The starting design was a 63-residue minibinder modelled against protease synthase and sporulation negative regulatory protein pai 1, from Bacilli. Its second strand paired with a target strand, its first helix lay against a largely hydrophobic surface, and the following loop and second helix met aromatic and charged residues.

Target sequence: MALSVKRCNLNDLDQLTEIAIETFVDTFLPNNRQKDIDQYVMNAFNSSKITDEMHNPESSFYFVFYDHELAGYLKINLGTAQTEEMGPDYLEVQRIYVRKKFQGMGIGNVLMERAVKLAQHNKKKKIWLGVWEKNVAAQIFMLNGTLKKPVHTPF

Starting binder sequence: LEITPFEDGGTPFVRVRLRLFPEGAPESPEERRDREAFFRLLRAAQAAGDVNFEAQRFLARNQ

Computed backbone of the complex, before any changes:
């Protein structure tokens, strides 16, 4: 067997903090200044902040393991824990990260399927995420070219 | 599937929203196409390293 997903609790705080920092830095340092990375890490991935998020019943973290090795994590938000005021019908996918060693193995899809199932289990009618437009422009273009009507209206 | 543009600090973002069908209900062909499109957007965002919306907004504002 290869993949398992586990909801994090406070015993996972140190491990969660480590993977969150590692994957964030791996992801964002190449295209951003070190000082901005350091500032975000200090503000978002300190133990007090993550502990508060773990205690919030509307936010939760999940680990994914490959052959008992931690491979990635997922953060979801409901209700007022969402980073924008989307209301009670939504689940937000705020963070999905897969460690560099485990990328290209479909693990991100496993986490996303789990997010969909969590939304359905919590009786949410919708799921959302935000993303930098330039990173998905090609996919938006393909959707506009293959769909009967536009799903995106540039402004 | 809804894709809504917005700006934060002059940087263009999109909000991607997917309607879910009830747990246990059969998925229609349209719902499947929408879910697959949503996952393709997620994979593109992961390849670019940016499924952390809050972080991207923070970093964009400090550019």
């Amino acid at each position: 067997m290869a993949l398992s997903v586990k909801r994090c609790n406070l015993n996972d705080l140190d491990q969660l903090t480590e993977i969150a920092i590692e994957t964030f830095v791996d992801t964002f340092l190449p295209n951003n200044r070190q000082k901005d990375i350091d500032q975000y890490v200090m503000n978002a991935f300190n133990s007090s902040k993550i502990t508060d998020e773990m205690h919030n019943p509307e936010s939760s973290f999940y680990f994914v393991f490959y052959d008992h090795e931690l491979a990635g994590y997922l953060k979801i938000n409901l209700g007022t824990a969402q980073t924008e005021e989307m209301g009670p019908d939504y689940l937000e996918v705020q963070r999905i990260y897969v460690r560099k060693k485990f990328q290209g193995m479909g693990i991100g899809n496993v986490l996303m399927e789990r997010a969909v199932k969590l939304a359905q289990h919590n009786k949410k009618k919708k799921i959302w995420l935000g993303v930098w437009e330039k990173n998905v422009a090609a996919q938006i273009f393909m959707l506009n070219g293959t769909l009967k009507k536009p799903v995106h209206t540039p402004f | 599937l809804e894709i809504t543009p917005f700006e934060d600090g002059g940087t263009p973002f999109v909000r991607v929203r997917l309607r879910l069908f009830p747990e246990g209900a059969p998925e229609s062909p349209e719902e499947r196409r929408d879910r697959e499109a949503f996952f393709r957007l997620l994979r593109a965002a992961q390849a670019a390293g940016d499924v952390n919306f809050e972080a991207q907004r923070f970093l964009a504002r400090n550019q």

All structures and binding effects described here, however plausible, were computed rather than measured.

The first variant changed Q to L at position 56, where the binder's glutamine rested on target W132. Predicted binding was unchanged. Leucine also reached target F28 and V131, but binder N52 lost contact with F28, perhaps offsetting the gain.

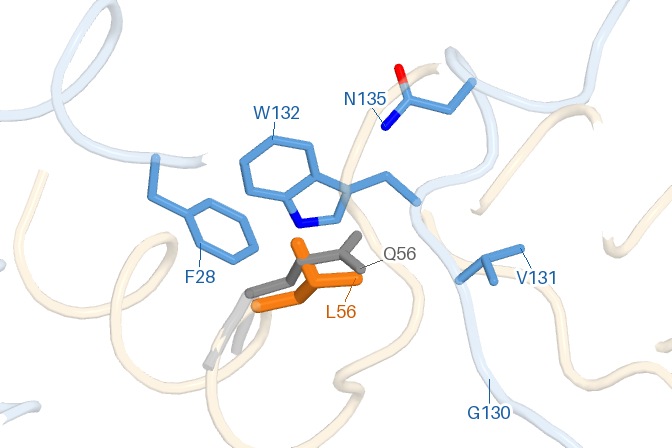
Q to L at position 56, with the old side chain gray, the new one orange and target residues, including F28, V131 and W132, blue. In every panel, a dashed line is a polar contact in that particular model; the text follows the consensus of the predictions, so the two can differ.

L to F at position 59 replaced a leucine lying against target F28, N32, D36 and I37. Predicted affinity stayed level with the start. The ring additionally touched target F24, but leucine apparently filled this site adequately.

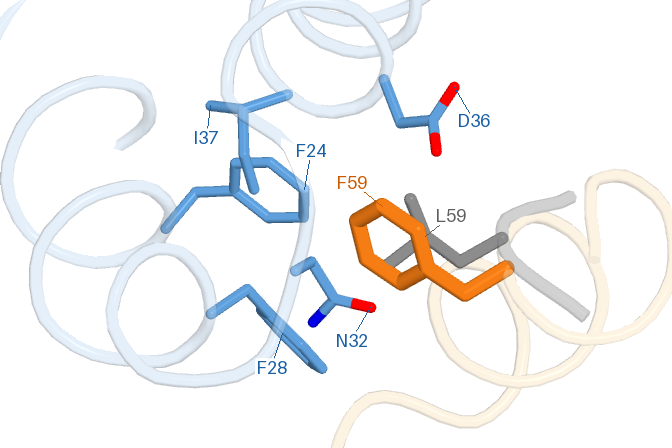
L to F at position 59, with target F24, F28 and I37.

N to D at position 52 altered a loop residue that touched target F28 and R95 and hydrogen-bonded to Y97. Predicted binding was improved, and this variant became the running best. Aspartate kept the hydrogen bond and formed a salt bridge with R95, while binder V51 gained a backbone hydrogen bond to target I96. Matching the arginine's charge without adding bulk probably explained the gain.

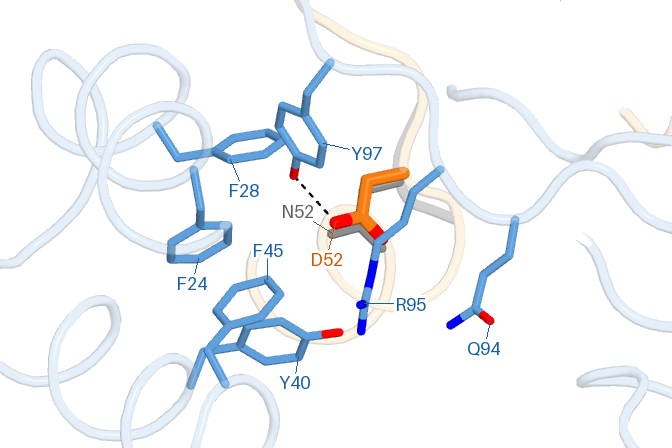
N to D at position 52, with target F28, R95 and Y97.

A to G at position 55 removed a methyl group nestled among target F24, F28 and Y40. The variant was predicted to bind more weakly than the running best. Only the backbone hydrogen bond to Y40 remained, suggesting that the aromatic cluster needed filling; glycine may also have loosened the helix.

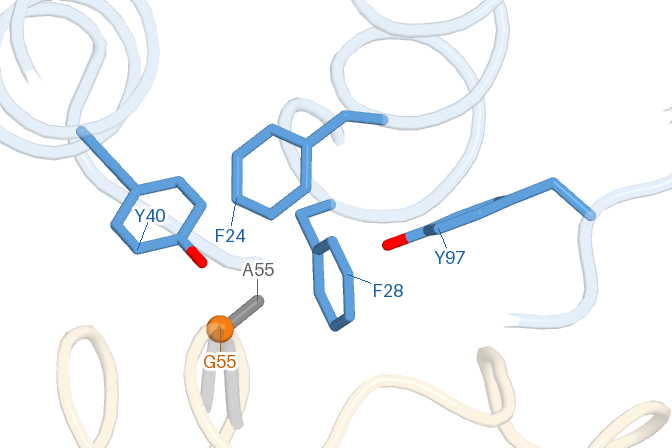
A to G at position 55, with target F24, F28 and Y40.

P to Q at position 5 was paired with F to Y at position 38. The proline had touched target P154, and the phenylalanine M112, I127 and L129. Predicted affinity was lower. Glutamine hydrogen-bonded to target E133, and tyrosine kept the ring's neighbours. Placing a hydroxyl among hydrophobic residues may have been costly, although neither substitution was tested alone.

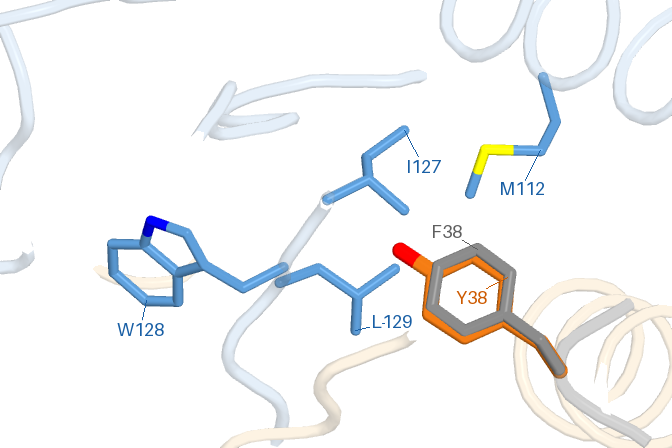
F to Y at position 38, with target M112, I127 and L129.

N to R at position 62 replaced a residue that touched target D36 and hydrogen-bonded through its backbone to R33. Predicted binding was unaffected. Arginine lost that bond and stayed against D36 without a salt bridge, so its charge seemingly added little.

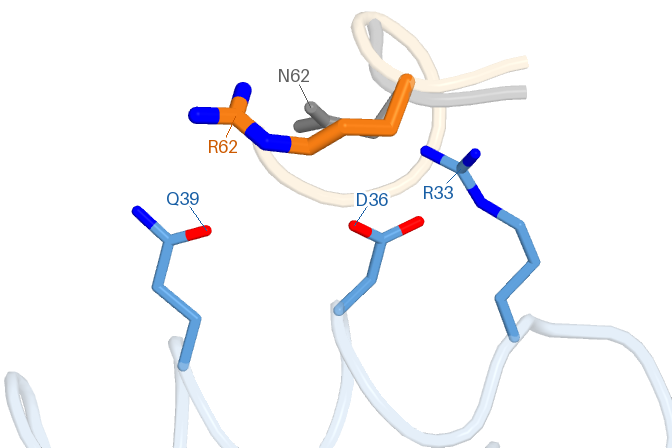
N to R at position 62, with target R33, D36 and Q39.

L to F at position 42 enlarged a first-helix residue facing target I96 and M112. This variant was predicted to bind far more tightly and became the running best. Phenylalanine kept both partners and reached target G108. Because glycine leaves a hollow on a helix surface, the ring plausibly filled space that leucine had left empty.

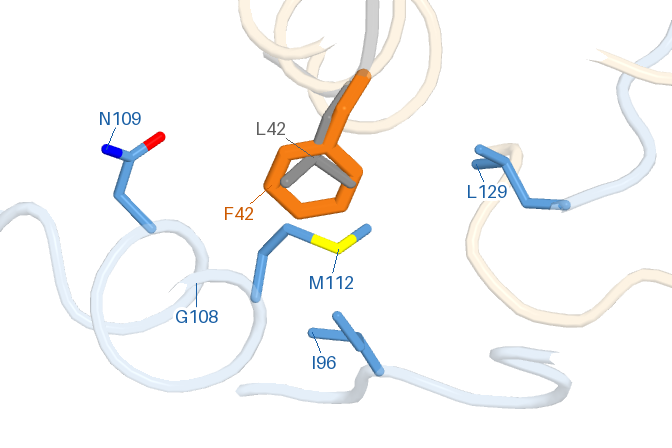
L to F at position 42, with target I96, G108 and M112.

V to L at position 14 lengthened a strand residue that touched target E133 and I140 and paired with the backbone of V131. Predicted affinity was essentially unchanged. Leucine added packing against V131, but binder R15 lost contact with target M86 and W128, possibly an even trade.

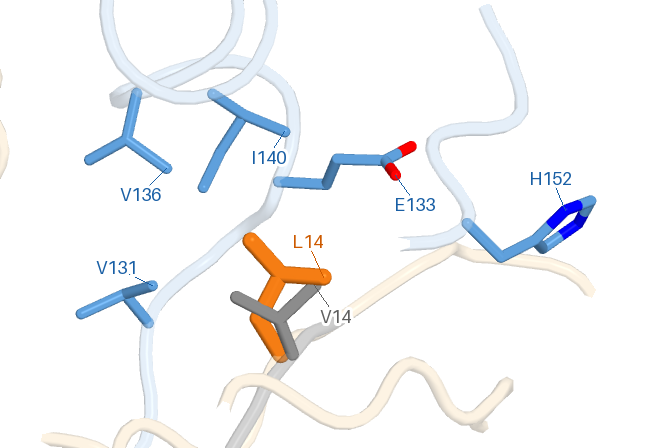
V to L at position 14, with target V131, E133 and I140.

The next variant combined E to Y at position 23 with F to M at position 38. The glutamate had only grazed target K117 and Q120, whereas the phenylalanine sat against M112, I127 and L129. Predicted binding was greatly reduced. Tyrosine lay on Q120, and methionine kept the ring's partners and added target W128, while binder F53 and A55 lost backbone hydrogen bonds. A flexible chain may have replaced the rigid ring poorly, but the two effects could not be separated.

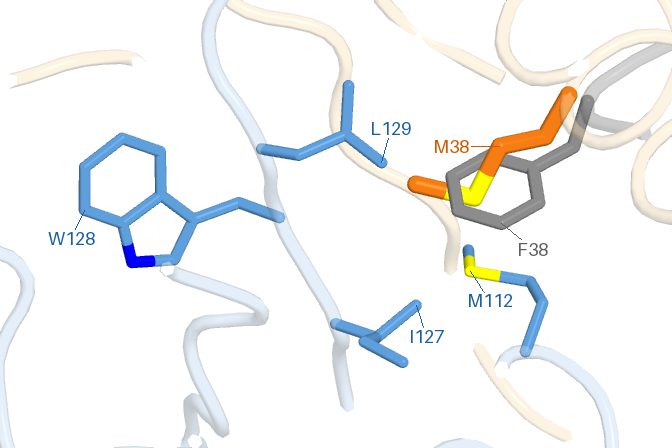
F to M at position 38, with target M112, I127, W128 and L129.

R to N at position 43 shortened a side chain that merely brushed target N109. The variant was predicted to bind about as well as the running best. Asparagine made equally little contact, consistent with a peripheral position.

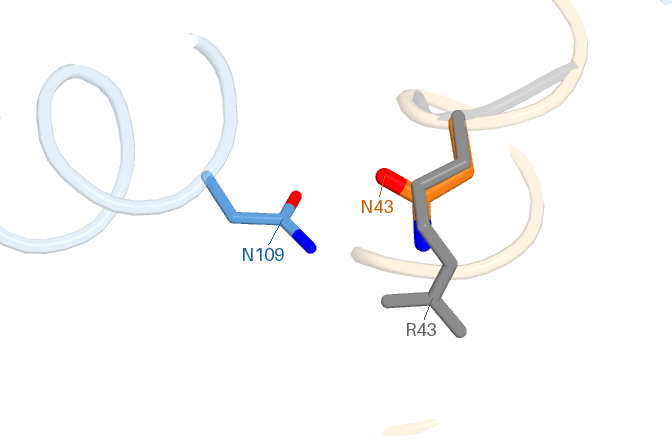
R to N at position 43, with target N109.

I to V at position 3 accompanied V to L at position 51. The isoleucine had contacted target I140 and V151, and the valine I96 and Y97. Predicted binding was unchanged. Binder V3 retained only I140, while binder L51 shifted onto target L129 but kept its backbone hydrogen bond to I96, which may have mattered more than the exact packing.

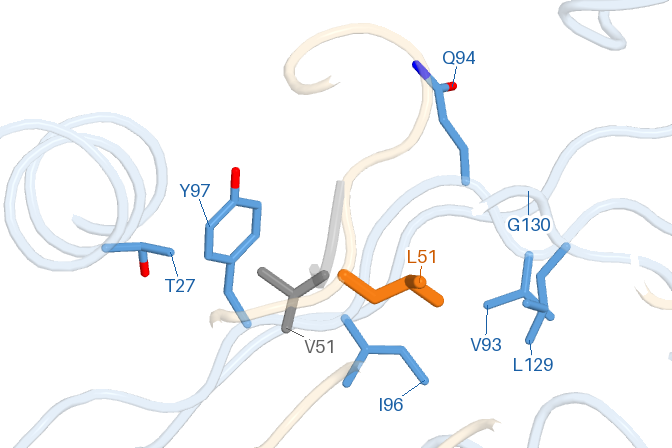
V to L at position 51, with target I96, Y97 and L129.

F to V at position 21 came with A to L at position 60. The phenylalanine's backbone had hydrogen-bonded to target Q120, and the alanine had touched W132. The pair gave a better predicted binder, and both were carried into the running best. Both contacts persisted, and binder L20 now reached Q120. Leucine may have covered the tryptophan more fully, though neither substitution could be credited alone.

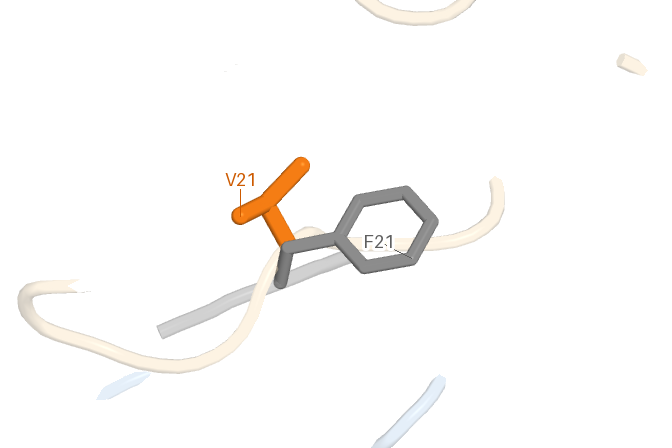
F to V at position 21, with no target residue near enough to be drawn.

A to G at position 37 was combined with R to M at position 40. The alanine had rested on target L143, while the arginine skimmed Q139 and L143. Predicted affinity held steady. Glycine largely gave up its contact and methionine settled against target Q139, M142 and L143, so loss and gain may have cancelled.

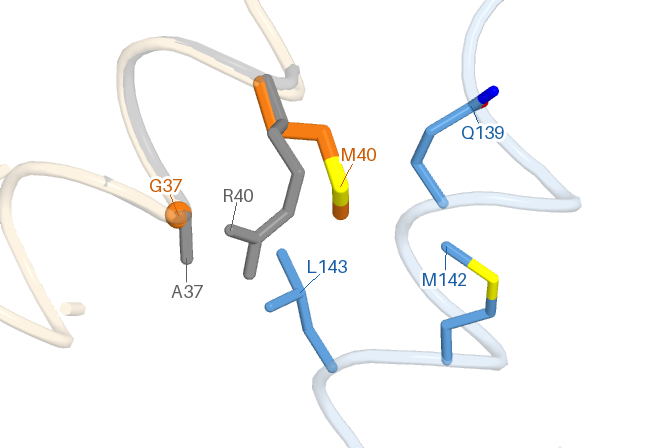
A to G at position 37 and R to M at position 40, with target Q139, M142 and L143.

F to N at position 13 and L to N at position 60 replaced two residues lying on target W132, the phenylalanine also touching V131. The variant was predicted to bind far worse. Binder N13 scarcely reached the target, although binder N60 still met W132. Losing hydrophobic cover around the tryptophan was the likely cause, with each position's share unresolved.

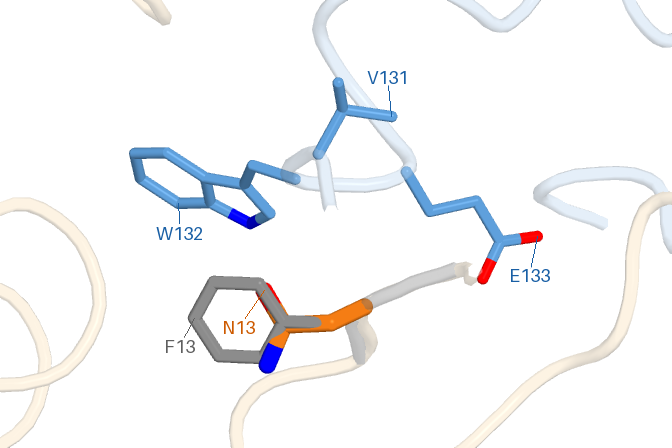
F to N at position 13, with target V131, W132 and E133.

R to H at position 57 exchanged an arginine that formed a salt bridge with target E84. Predicted binding was reduced. Histidine, shorter and mostly uncharged, made no lasting target contact, pointing to the lost charge pair as the cause.

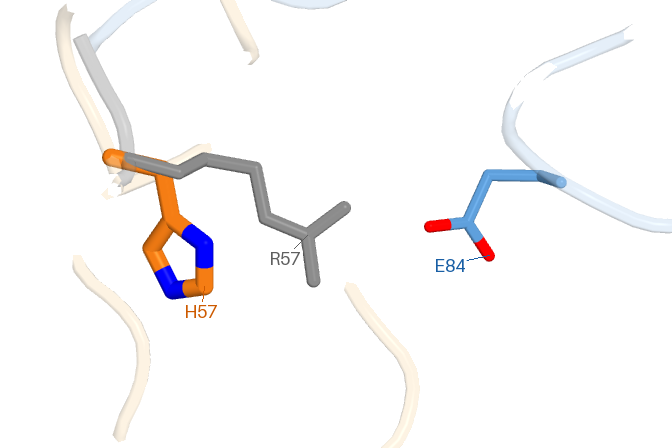
R to H at position 57, with target E84.

L to E at position 1 was tried with F to V at position 42. The leucine had touched target L143, and the phenylalanine I96, G108 and M112. Predicted affinity was much lower. Glutamate found no stable partner, and valine met target M112 and L129 but neither I96 nor G108. This fitted the earlier preference for bulk at position 42, although position 1 may have contributed.

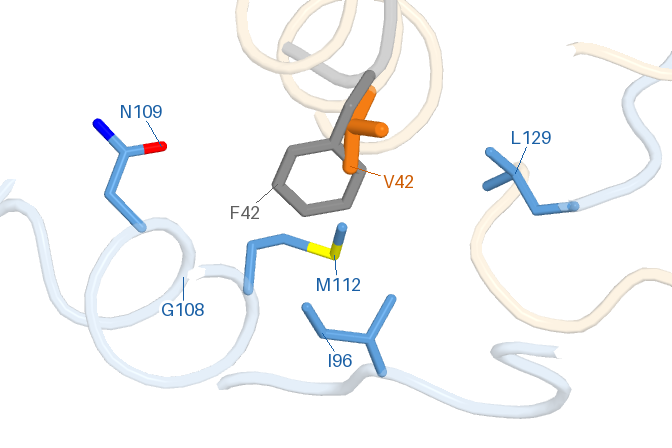
F to V at position 42, with target I96, G108, M112 and L129.

E to R at position 23 reversed the charge of a loop residue lying against target Q120. Predicted binding remained about the same. Arginine only grazed target Q120 and H121, suggesting that this position contributed little.

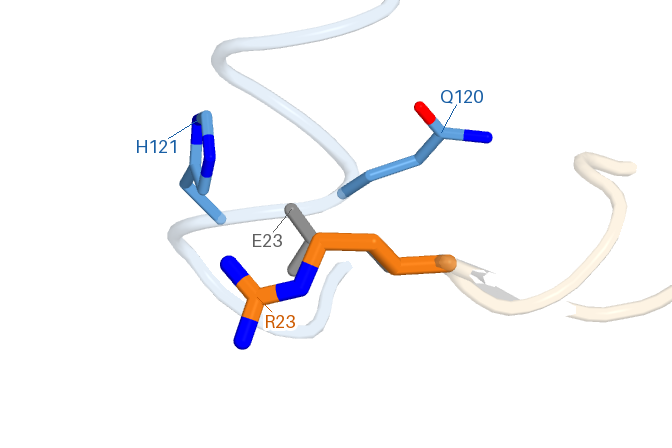
E to R at position 23, with target Q120 and H121.

L to H at position 41 replaced a leucine in contact with target V136 and Q139. The result was a far poorer predicted binder. Histidine hydrogen-bonded to Q139 but lost V136, and binder A44 and A48 lost their contacts too. The new polar bond apparently could not compensate for disturbed packing along the helix.

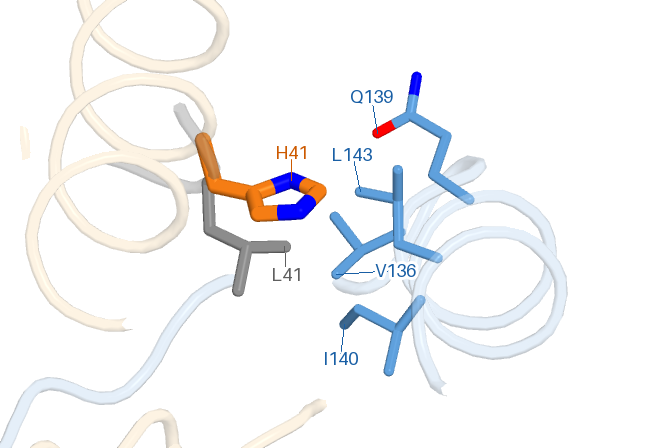
L to H at position 41, with target V136, Q139 and L143.

V to L at position 14 was tried again in the newer running best, where valine still touched target E133 and I140. Predicted affinity was again unchanged. Leucine gained packing on target V131 while binder R15 lost target W128, suggesting a similar trade.

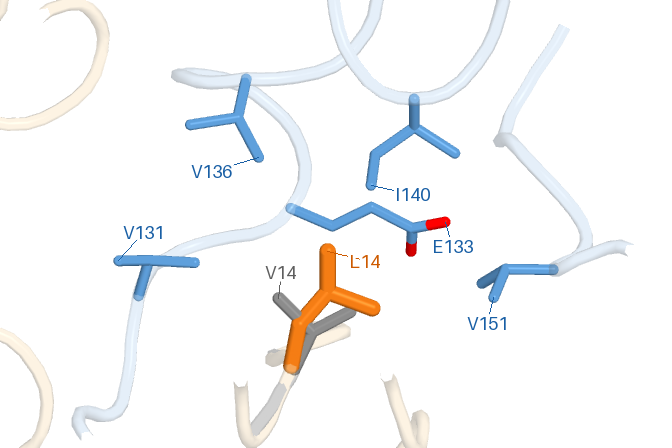
V to L at position 14, with target V131, E133, I140 and V151.

The overall best design carried F to V at position 21, L to F at position 42, N to D at position 52 and A to L at position 60. It was predicted to bind far more tightly than the start, and its interface was modelled with confidence.

Final binder sequence: LEITPFEDGGTPFVRVRLRLVPEGAPESPEERRDREAFFRLFRAAQAAGDVDFEAQRFLLRNQ

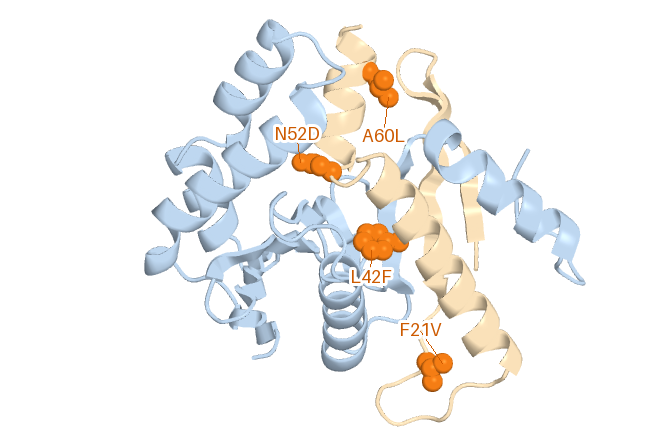
The final complex, with the target pale blue, the binder pale orange and side chains differing from the start as orange spheres.

Taken together, the predictions favored a binder whose second strand paired with the target's backbone from K125 to E133, supported by closely fitted hydrophobic side chains. Single substitutions gave the clearest evidence: phenylalanine at position 42 against target I96, G108 and M112, leucine at position 41 against V136, and alanine at position 55 among F24, F28 and Y40. They also favored complementary charges, with aspartate at position 52 facing target R95 and arginine at position 57 facing E84. Paired substitutions supported, less firmly, phenylalanine at position 38 and hydrophobic residues at positions 13 and 60 around target W132.

Binder positions 14, 43, 56, 59 and 62 tolerated the alternatives tried, and extra contacts alone did not ensure higher predicted affinity. The predictions argued against placing polar groups in the hydrophobic patches, shrinking the side chains at positions 42 and 55, and giving up the salt bridges at positions 52 and 57.